Substitutions in a minibinder against a LysR family transcriptional regulator

The target was a LysR family transcriptional regulator from Pseudomonadota, possibly a single domain of it.

Target sequence: MPASRIPSLNWLRVFEAAAQTESFARAAERLNMSAAAVSQQIKALESHLGRELFTREAKRVVLTEVGRSFLPAVQQSLYSVETTAAALFGTR

Starting binder sequence: SPDIFDILEEAEKEGTAQEGLREGIRQLKEILEAGGKLERKYADEIADRAMWLYRRDLVSFEDMDEFLQLVQKLKQ

Predicted complex (target, then binder):
């Protein structure tokens, strides 16, 4: 069977939060995750994709060029799942 | 005393990140024993720095996790 090329949804949630907060630590707080777990999931995502998605600008965590290109697809995918689930299952 | 963020920055430049992280752990333990706290923004900055070092394979997961747990305990 072919291997899945789609990253874990949990990894994508962490990616989006880190992009929006510009901090791995603040992403962890937003998601109610440990900072260590966020660190592992960002590393796993970048390893899976074979490219770095974040770089550092002074004391901020910021997207690489590849990360900026990837973010809209991630946001659209997460939004689609969230809105469809709300419509079908009434989760508010 | 040197700022923990600067300790980590200099250690990365010098190729001694694992030693620098352990020095950071020692300083965080001293702050904890003294009943001190860290300002939230500073705590987030040094946590992000330790997570960067791990992402670069410059420090062990175990030492990064210990550092992050101490930062969380001290964060306002």
């Amino acid at each position: 069977m072919p291997a899945s090329r789609i990253p874990s949804l949990n990894w994508l949630r962490v990616f989006e939060a880190a992009a929006q907060t510009e901090s791995f630590a603040r992403a962890a707080e937003r998601l109610n995750m440990s900072a260590a777990a966020v660190s592992q999931q960002i590393k796993a995502l970048e390893s899976h994709l074979g490219r770095e998605l974040f770089t550092r600008e002074a004391k901020r965590v910021v997207l690489t060029e590849v990360g900026r290109s990837f973010l809209p697809a991630v946001q659209q995918s997460l939004y689609s799942v969230e809105t469809t689930a709300a419509a079908l299952f009434g989760t508010r | 005393s040197p700022d923990i963020f600067d300790i980590l920055e200099e250690a990365e430049k010098e190729g001694t990140a694992q030693e620098g992280l352990r020095e950071g752990i020692r300083q965080l333990k001293e702050i904890l024993e003294a009943g001190g706290k860290l300002e939230r923004k500073y705590a987030d900055e040094i946590a992000d720095r330790a997570m960067w070092l791990y992402r670069r394979d410059l420090v062990s997961f175990e030492d990064m996790d210990e550092f992050l747990q101490l930062v969380q305990k001290l964060k306002q």

All structures and effects on binding were computed, not measured.

Mutant 1. W52N and L68W replaced binder residues that lay against target F54, T55 and R56, and against A35 and A36, respectively. The pair likely disfavored complex formation strongly. The binder docked differently, with W68 on target Q76 and Y79 and N52 making no lasting contact. Neither substitution could be blamed individually.

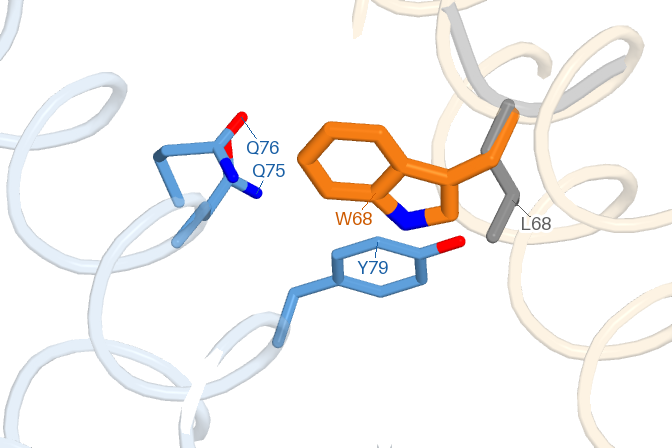
L68W near target Q75, Q76 and Y79, with the old binder overlaid on the new pose (old side chain gray, new one orange, target residues blue). Each close-up shows one of several predicted models, with close polar atoms joined by dashes; the text follows the consensus of the predictions, so the two can differ.

Mutant 2. M51E replaced a helix 3 methionine nestled among target F24, A35, V38 and S39. With this substitution, predicted affinity fell sharply. No reliable binding mode emerged, probably because this largely nonpolar patch could not accommodate a charge.

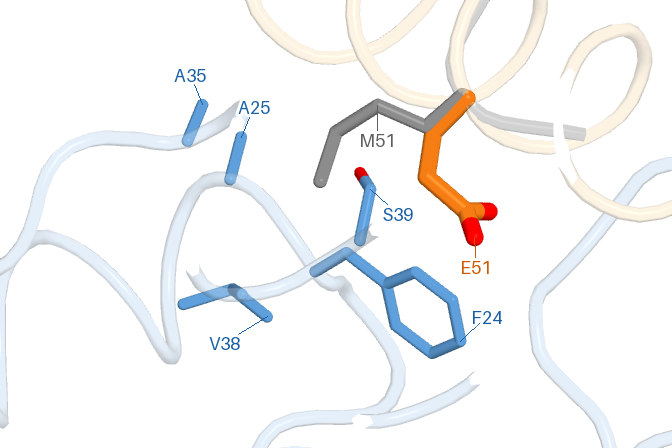
M51E with target F24, A25, A35, V38 and S39.

Mutant 3. W52E removed the helix 3 tryptophan resting on target F54, T55 and R56. Binding was expected to increase relative to the parent. E52 formed a salt bridge with target R56, while binder M51 gained a backbone hydrogen bond to target S39 and binder R55 reached target I42. Charge pairing apparently suited this site better than aromatic bulk. This mutant became the parent.

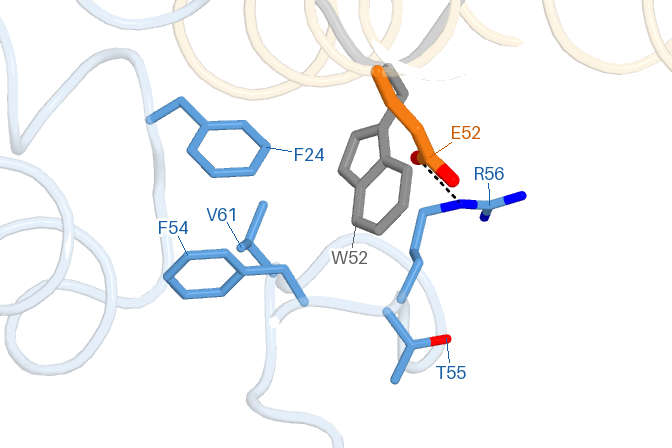
W52E with target F24, F54, T55, R56 and V61.

Mutant 4. E39D changed a loop residue with no persistent target contact, and E45W replaced a helix 3 glutamate salt-bridged to target K59. Here the substitutions lowered predicted binding greatly. D39 remained unengaged, and W45 touched K59 without pairing with its charge. The tryptophan was the likelier cause, but was not tested alone.

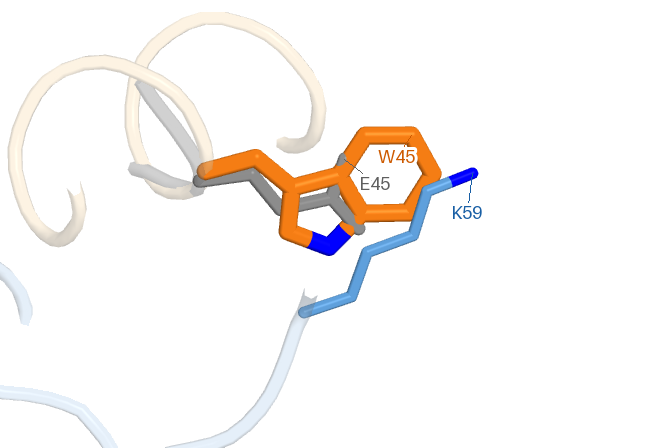
E45W with target K59.

Mutant 5. D57F replaced a loop aspartate that formed a salt bridge with target K43. Applied to this binder, it was predicted to be highly detrimental. F57 lay against K43 but could not balance its charge. Binder E45 also lost target K59, and binder E12 replaced E9 at target R56. New contacts from binder M51 and Y54 apparently did not offset the lost K43 pairing and this rearrangement.

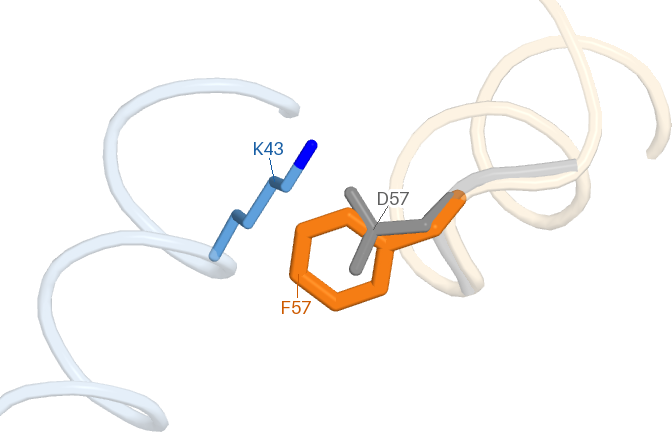
D57F with target K43.

Mutant 6. M64I altered a helix 4 residue lying on target A36 and S39. Its introduction brought a decline in predicted binding. I64 kept no regular contact, suggesting that the shorter, branched side chain could not reach that surface.

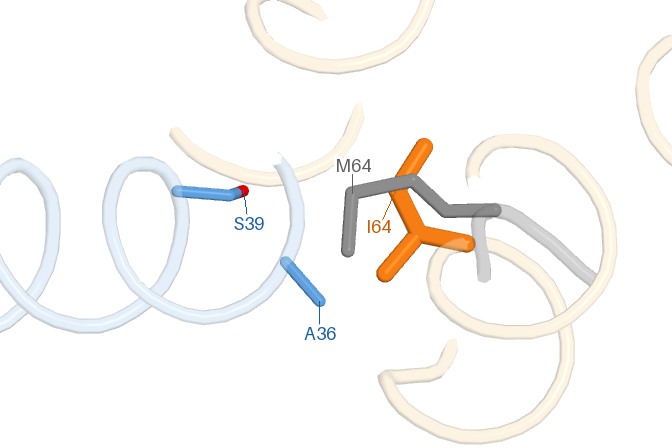
M64I with target A36 and S39.

Mutant 7. E45D shortened the glutamate paired with target K59. It likely left complex formation unaffected, and the parent was kept. D45 still touched K59 without the salt bridge, so losing that bridge was probably not enough to explain mutant 4.

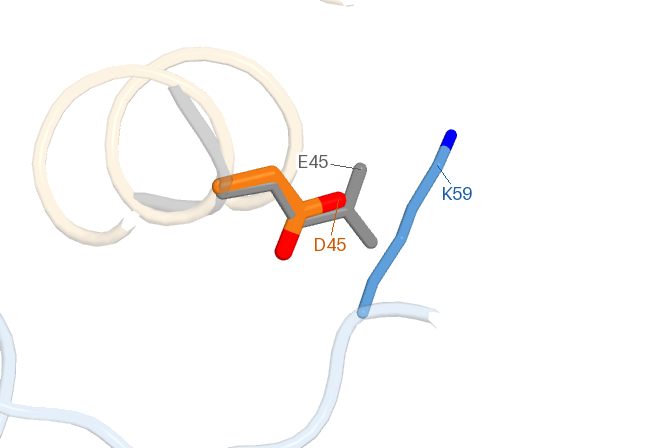
E45D with target K59.

Mutant 8. D44I and R55I changed two helix 3 residues. D44 had touched target A25. R55 had contacted target F24 and I42, paired with E46 and hydrogen-bonded to the F54 backbone. With both substitutions, modelled affinity rose. I44 rested on target R26, and I55 sat among target F24, S39, I42 and K43, while binder M51 traded target S39 for A25. Nonpolar packing plausibly outweighed the lost polar bonds, although the two contributions were not separated. This mutant became the parent.

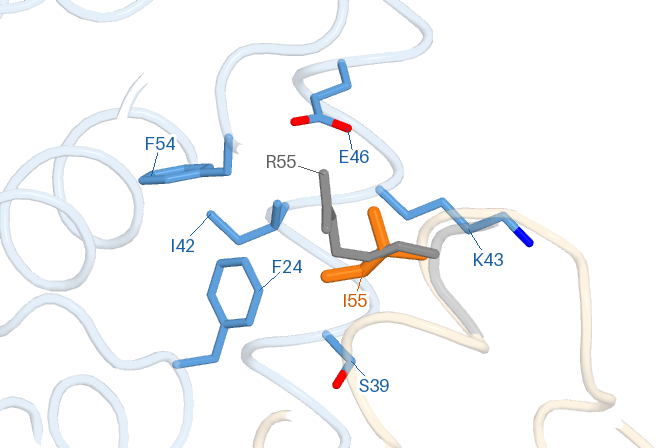
R55I with target F24, S39, I42, K43, E46 and F54.

Mutant 9. D48E and I55M lengthened two helix 3 side chains. D48 had hydrogen-bonded to target S23 and the F24 and A25 backbone and touched V61, while I55 occupied the site beside target F24 and I42. Binding was expected to drop far below that of the parent. E48 kept the hydrogen bonds but left V61, and M55 additionally reached target R56. Binder F5 and E45 no longer lay against target K59, and binder E9 moved from target R56 to K59. Either longer side chain may have displaced the binder, though the contacts did not clearly explain so large a loss.

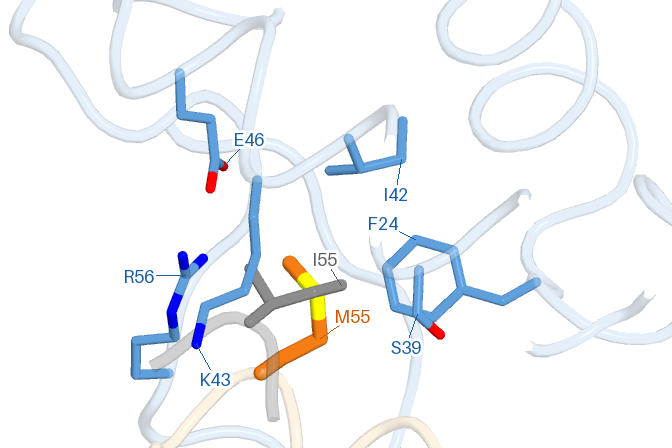
I55M with target F24, S39, I42, K43, E46 and R56.

Mutant 10. R40E reversed a helix 3 charge that was paired with target E29 but close to R26, and I44V trimmed the residue on target R26. Here predicted binding held steady, and the parent was retained. V44 still touched R26, while E40 sat near the like-charged E29. Relief of one repulsion may have partly balanced the new one.

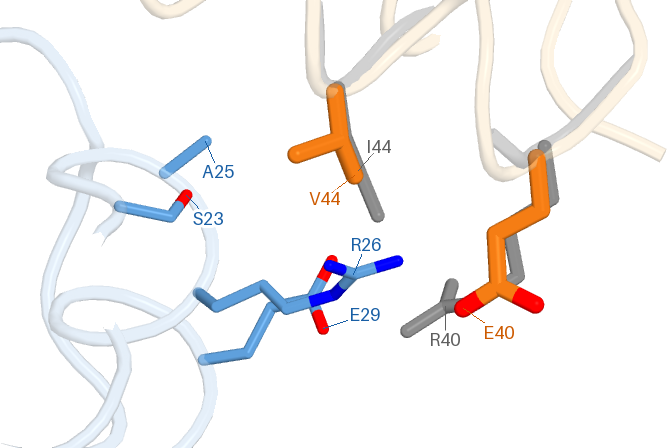
I44V and R40E with target S23, A25, R26 and E29.

Mutant 11. F5E replaced a helix 1 ring lying on target K59, and D48M replaced the aspartate bonded to target S23, F24 and A25. The combination was predicted to be severely detrimental. The complex could not be modelled reliably. Methionine cannot reproduce the carboxylate's hydrogen bonds, a plausible cause, although F5E may have contributed.

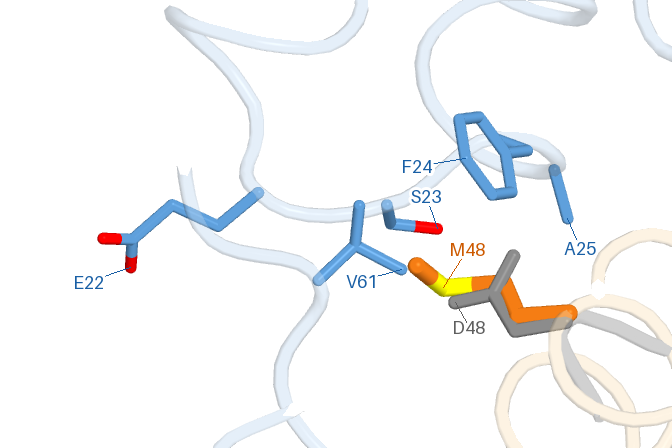
D48M, with the mutant overlaid on the parent's pose, near target E22, S23, F24, A25 and V61.

Mutant 12. R56Q changed a binder helix 3 arginine that only grazed target E52. Introducing it gave no appreciable shift in predicted binding, and it was not adopted. Q56 had no consistent partner, suggesting a peripheral position.

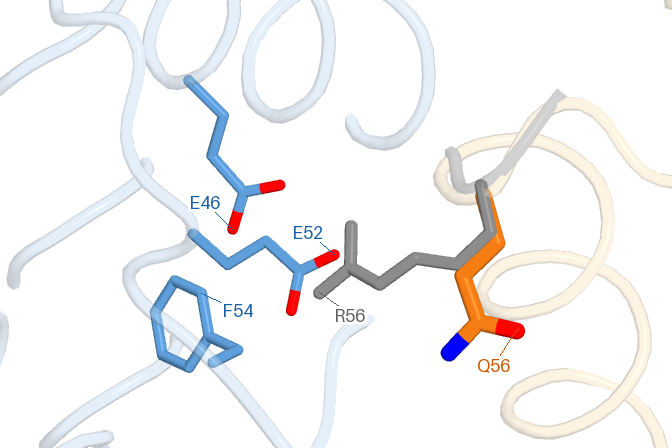
Binder R56Q with target E46, E52 and F54.

Mutant 13. K29E altered a helix 2 residue with no stable target contact, and Y54F removed the hydroxyl from a helix 3 ring lying on target S39, Q40 and K43. The pair likely had little effect on complex formation and was not carried forward. Binder E29 remained unengaged and binder F54 kept the same partners, so the hydroxyl seemed dispensable.

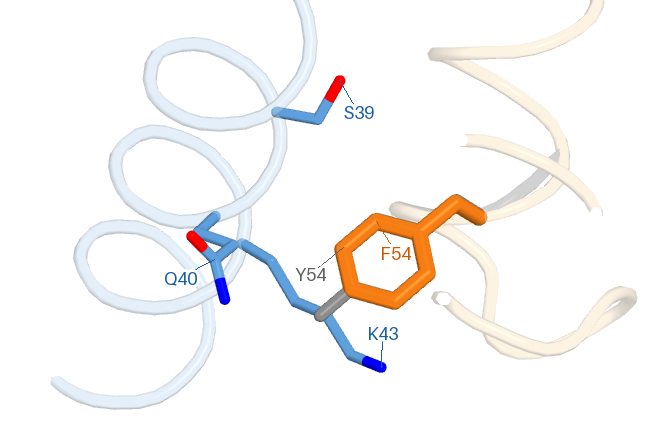
Binder Y54F with target S39, Q40 and K43.

Mutant 14. R49E reversed a helix 3 charge lying against the like-charged target R56, and K75R replaced a loop lysine paired with target E29. With these substitutions, predicted affinity stayed about where it was, and the parent was kept. R75 preserved its salt bridge. E49 gained one to target R56 as binder E9 lost its own, so one pairing may simply have replaced another.

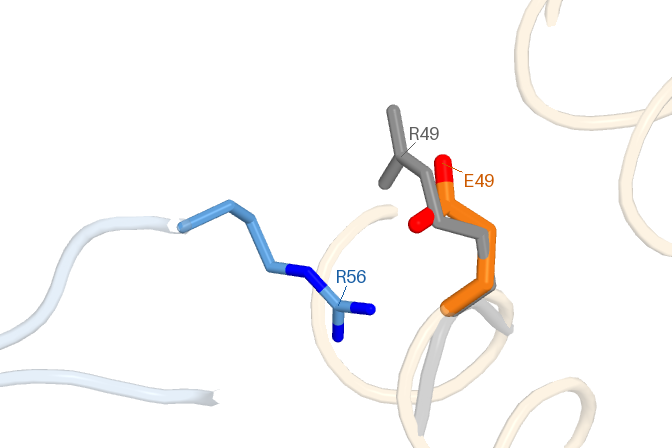
R49E with target R56.

Mutant 15. E45W and I55E replaced the partner of target K59 and the isoleucine among target F24, S39, I42 and K43. Binding was expected to decrease steeply relative to the parent. W45 touched K59 without a salt bridge, and binder E12 paired with target R56. E55 gave up the isoleucine's contacts and lay against the like-charged target E46. Lost packing and repulsion were plausible causes, but E45W, also present in mutant 4, could have contributed.

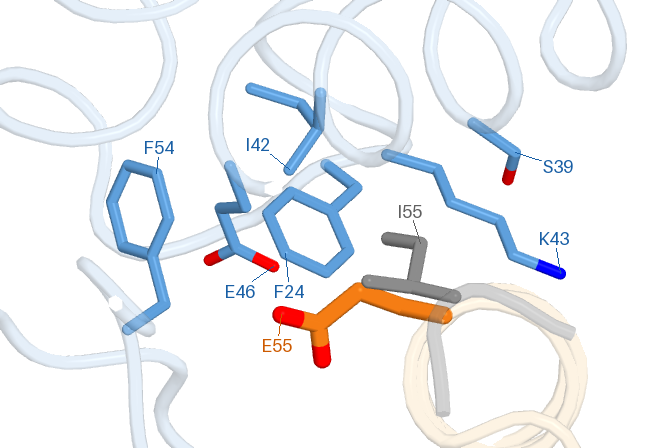
I55E with target F24, S39, I42, K43, E46 and F54.

Mutant 16. R49I removed the positive charge lying against target R56. Here computed binding remained level, and the substitution was not retained. I49 still touched R56, so the original repulsion probably cost little.

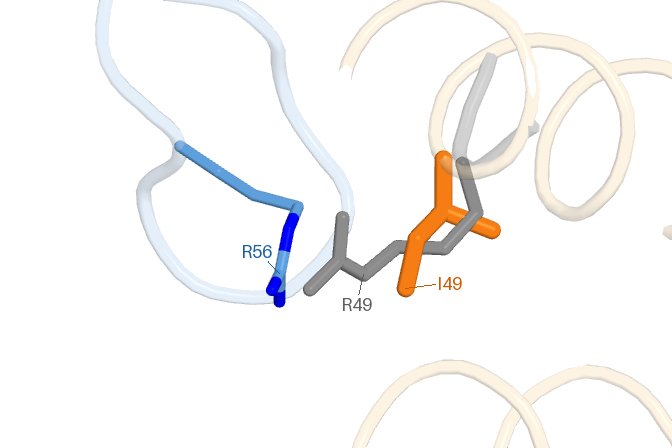
R49I with target R56.

Mutant 17. D48S shortened the residue bonded to target S23 and the F24 and A25 backbone. It was predicted to be very detrimental to binding. S48 kept only the bond to F24, and packing of binder E45 on target K59 and of binder I55 on target K43 was also lost. Together with mutants 9 and 11, this suggested that the site needed both the charge and the length of aspartate.

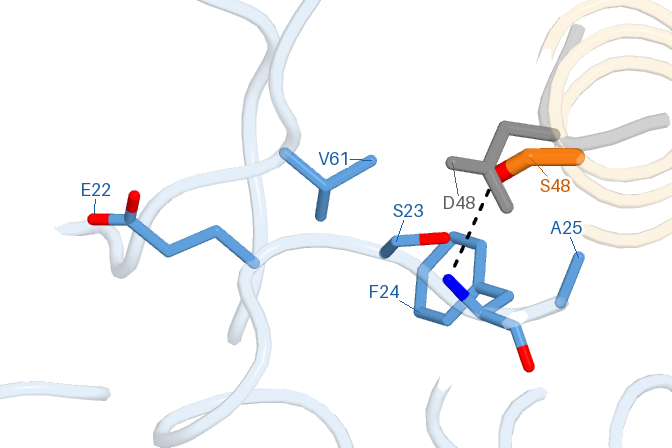
D48S with target E22, S23, F24, A25 and V61.

The best design was mutant 8, carrying D44I, W52E and R55I. It was predicted to bind far better than the starting binder, through a confidently modelled interface.

Final binder sequence: SPDIFDILEEAEKEGTAQEGLREGIRQLKEILEAGGKLERKYAIEIADRAMELYIRDLVSFEDMDEFLQLVQKLKQ

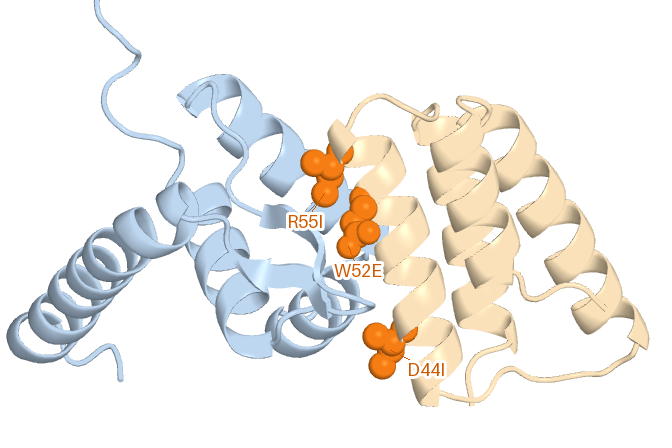
The final complex, with the target pale blue, the binder pale orange and side chains that differ from the start as orange spheres.

Overall, the predictions favored an interface carried by binder helix 3. They favored aspartate at binder position 48, bonded to target S23 and the adjoining backbone, and methionine at 51 against target F24, A35 and V38. Isoleucine at 55, beside target F24 and I42, was favored in combination with a small branched nonpolar residue at 44 on target R26. Acidic residues at binder 52 and 57 suited target R56 and K43, and the reach of methionine at 64 suited target A36 and S39. Binder positions 40, 49 and 56 appeared tolerant, 54 accepted either aromatic ring tried, and 45 accepted either acid.

The predictions argued against a charge at binder 51, an aromatic ring at 57, isoleucine at 64 and replacement of D48. Tryptophan at 45 or 68 and glutamate at 55 also appeared best avoided, although each was tested only alongside another substitution.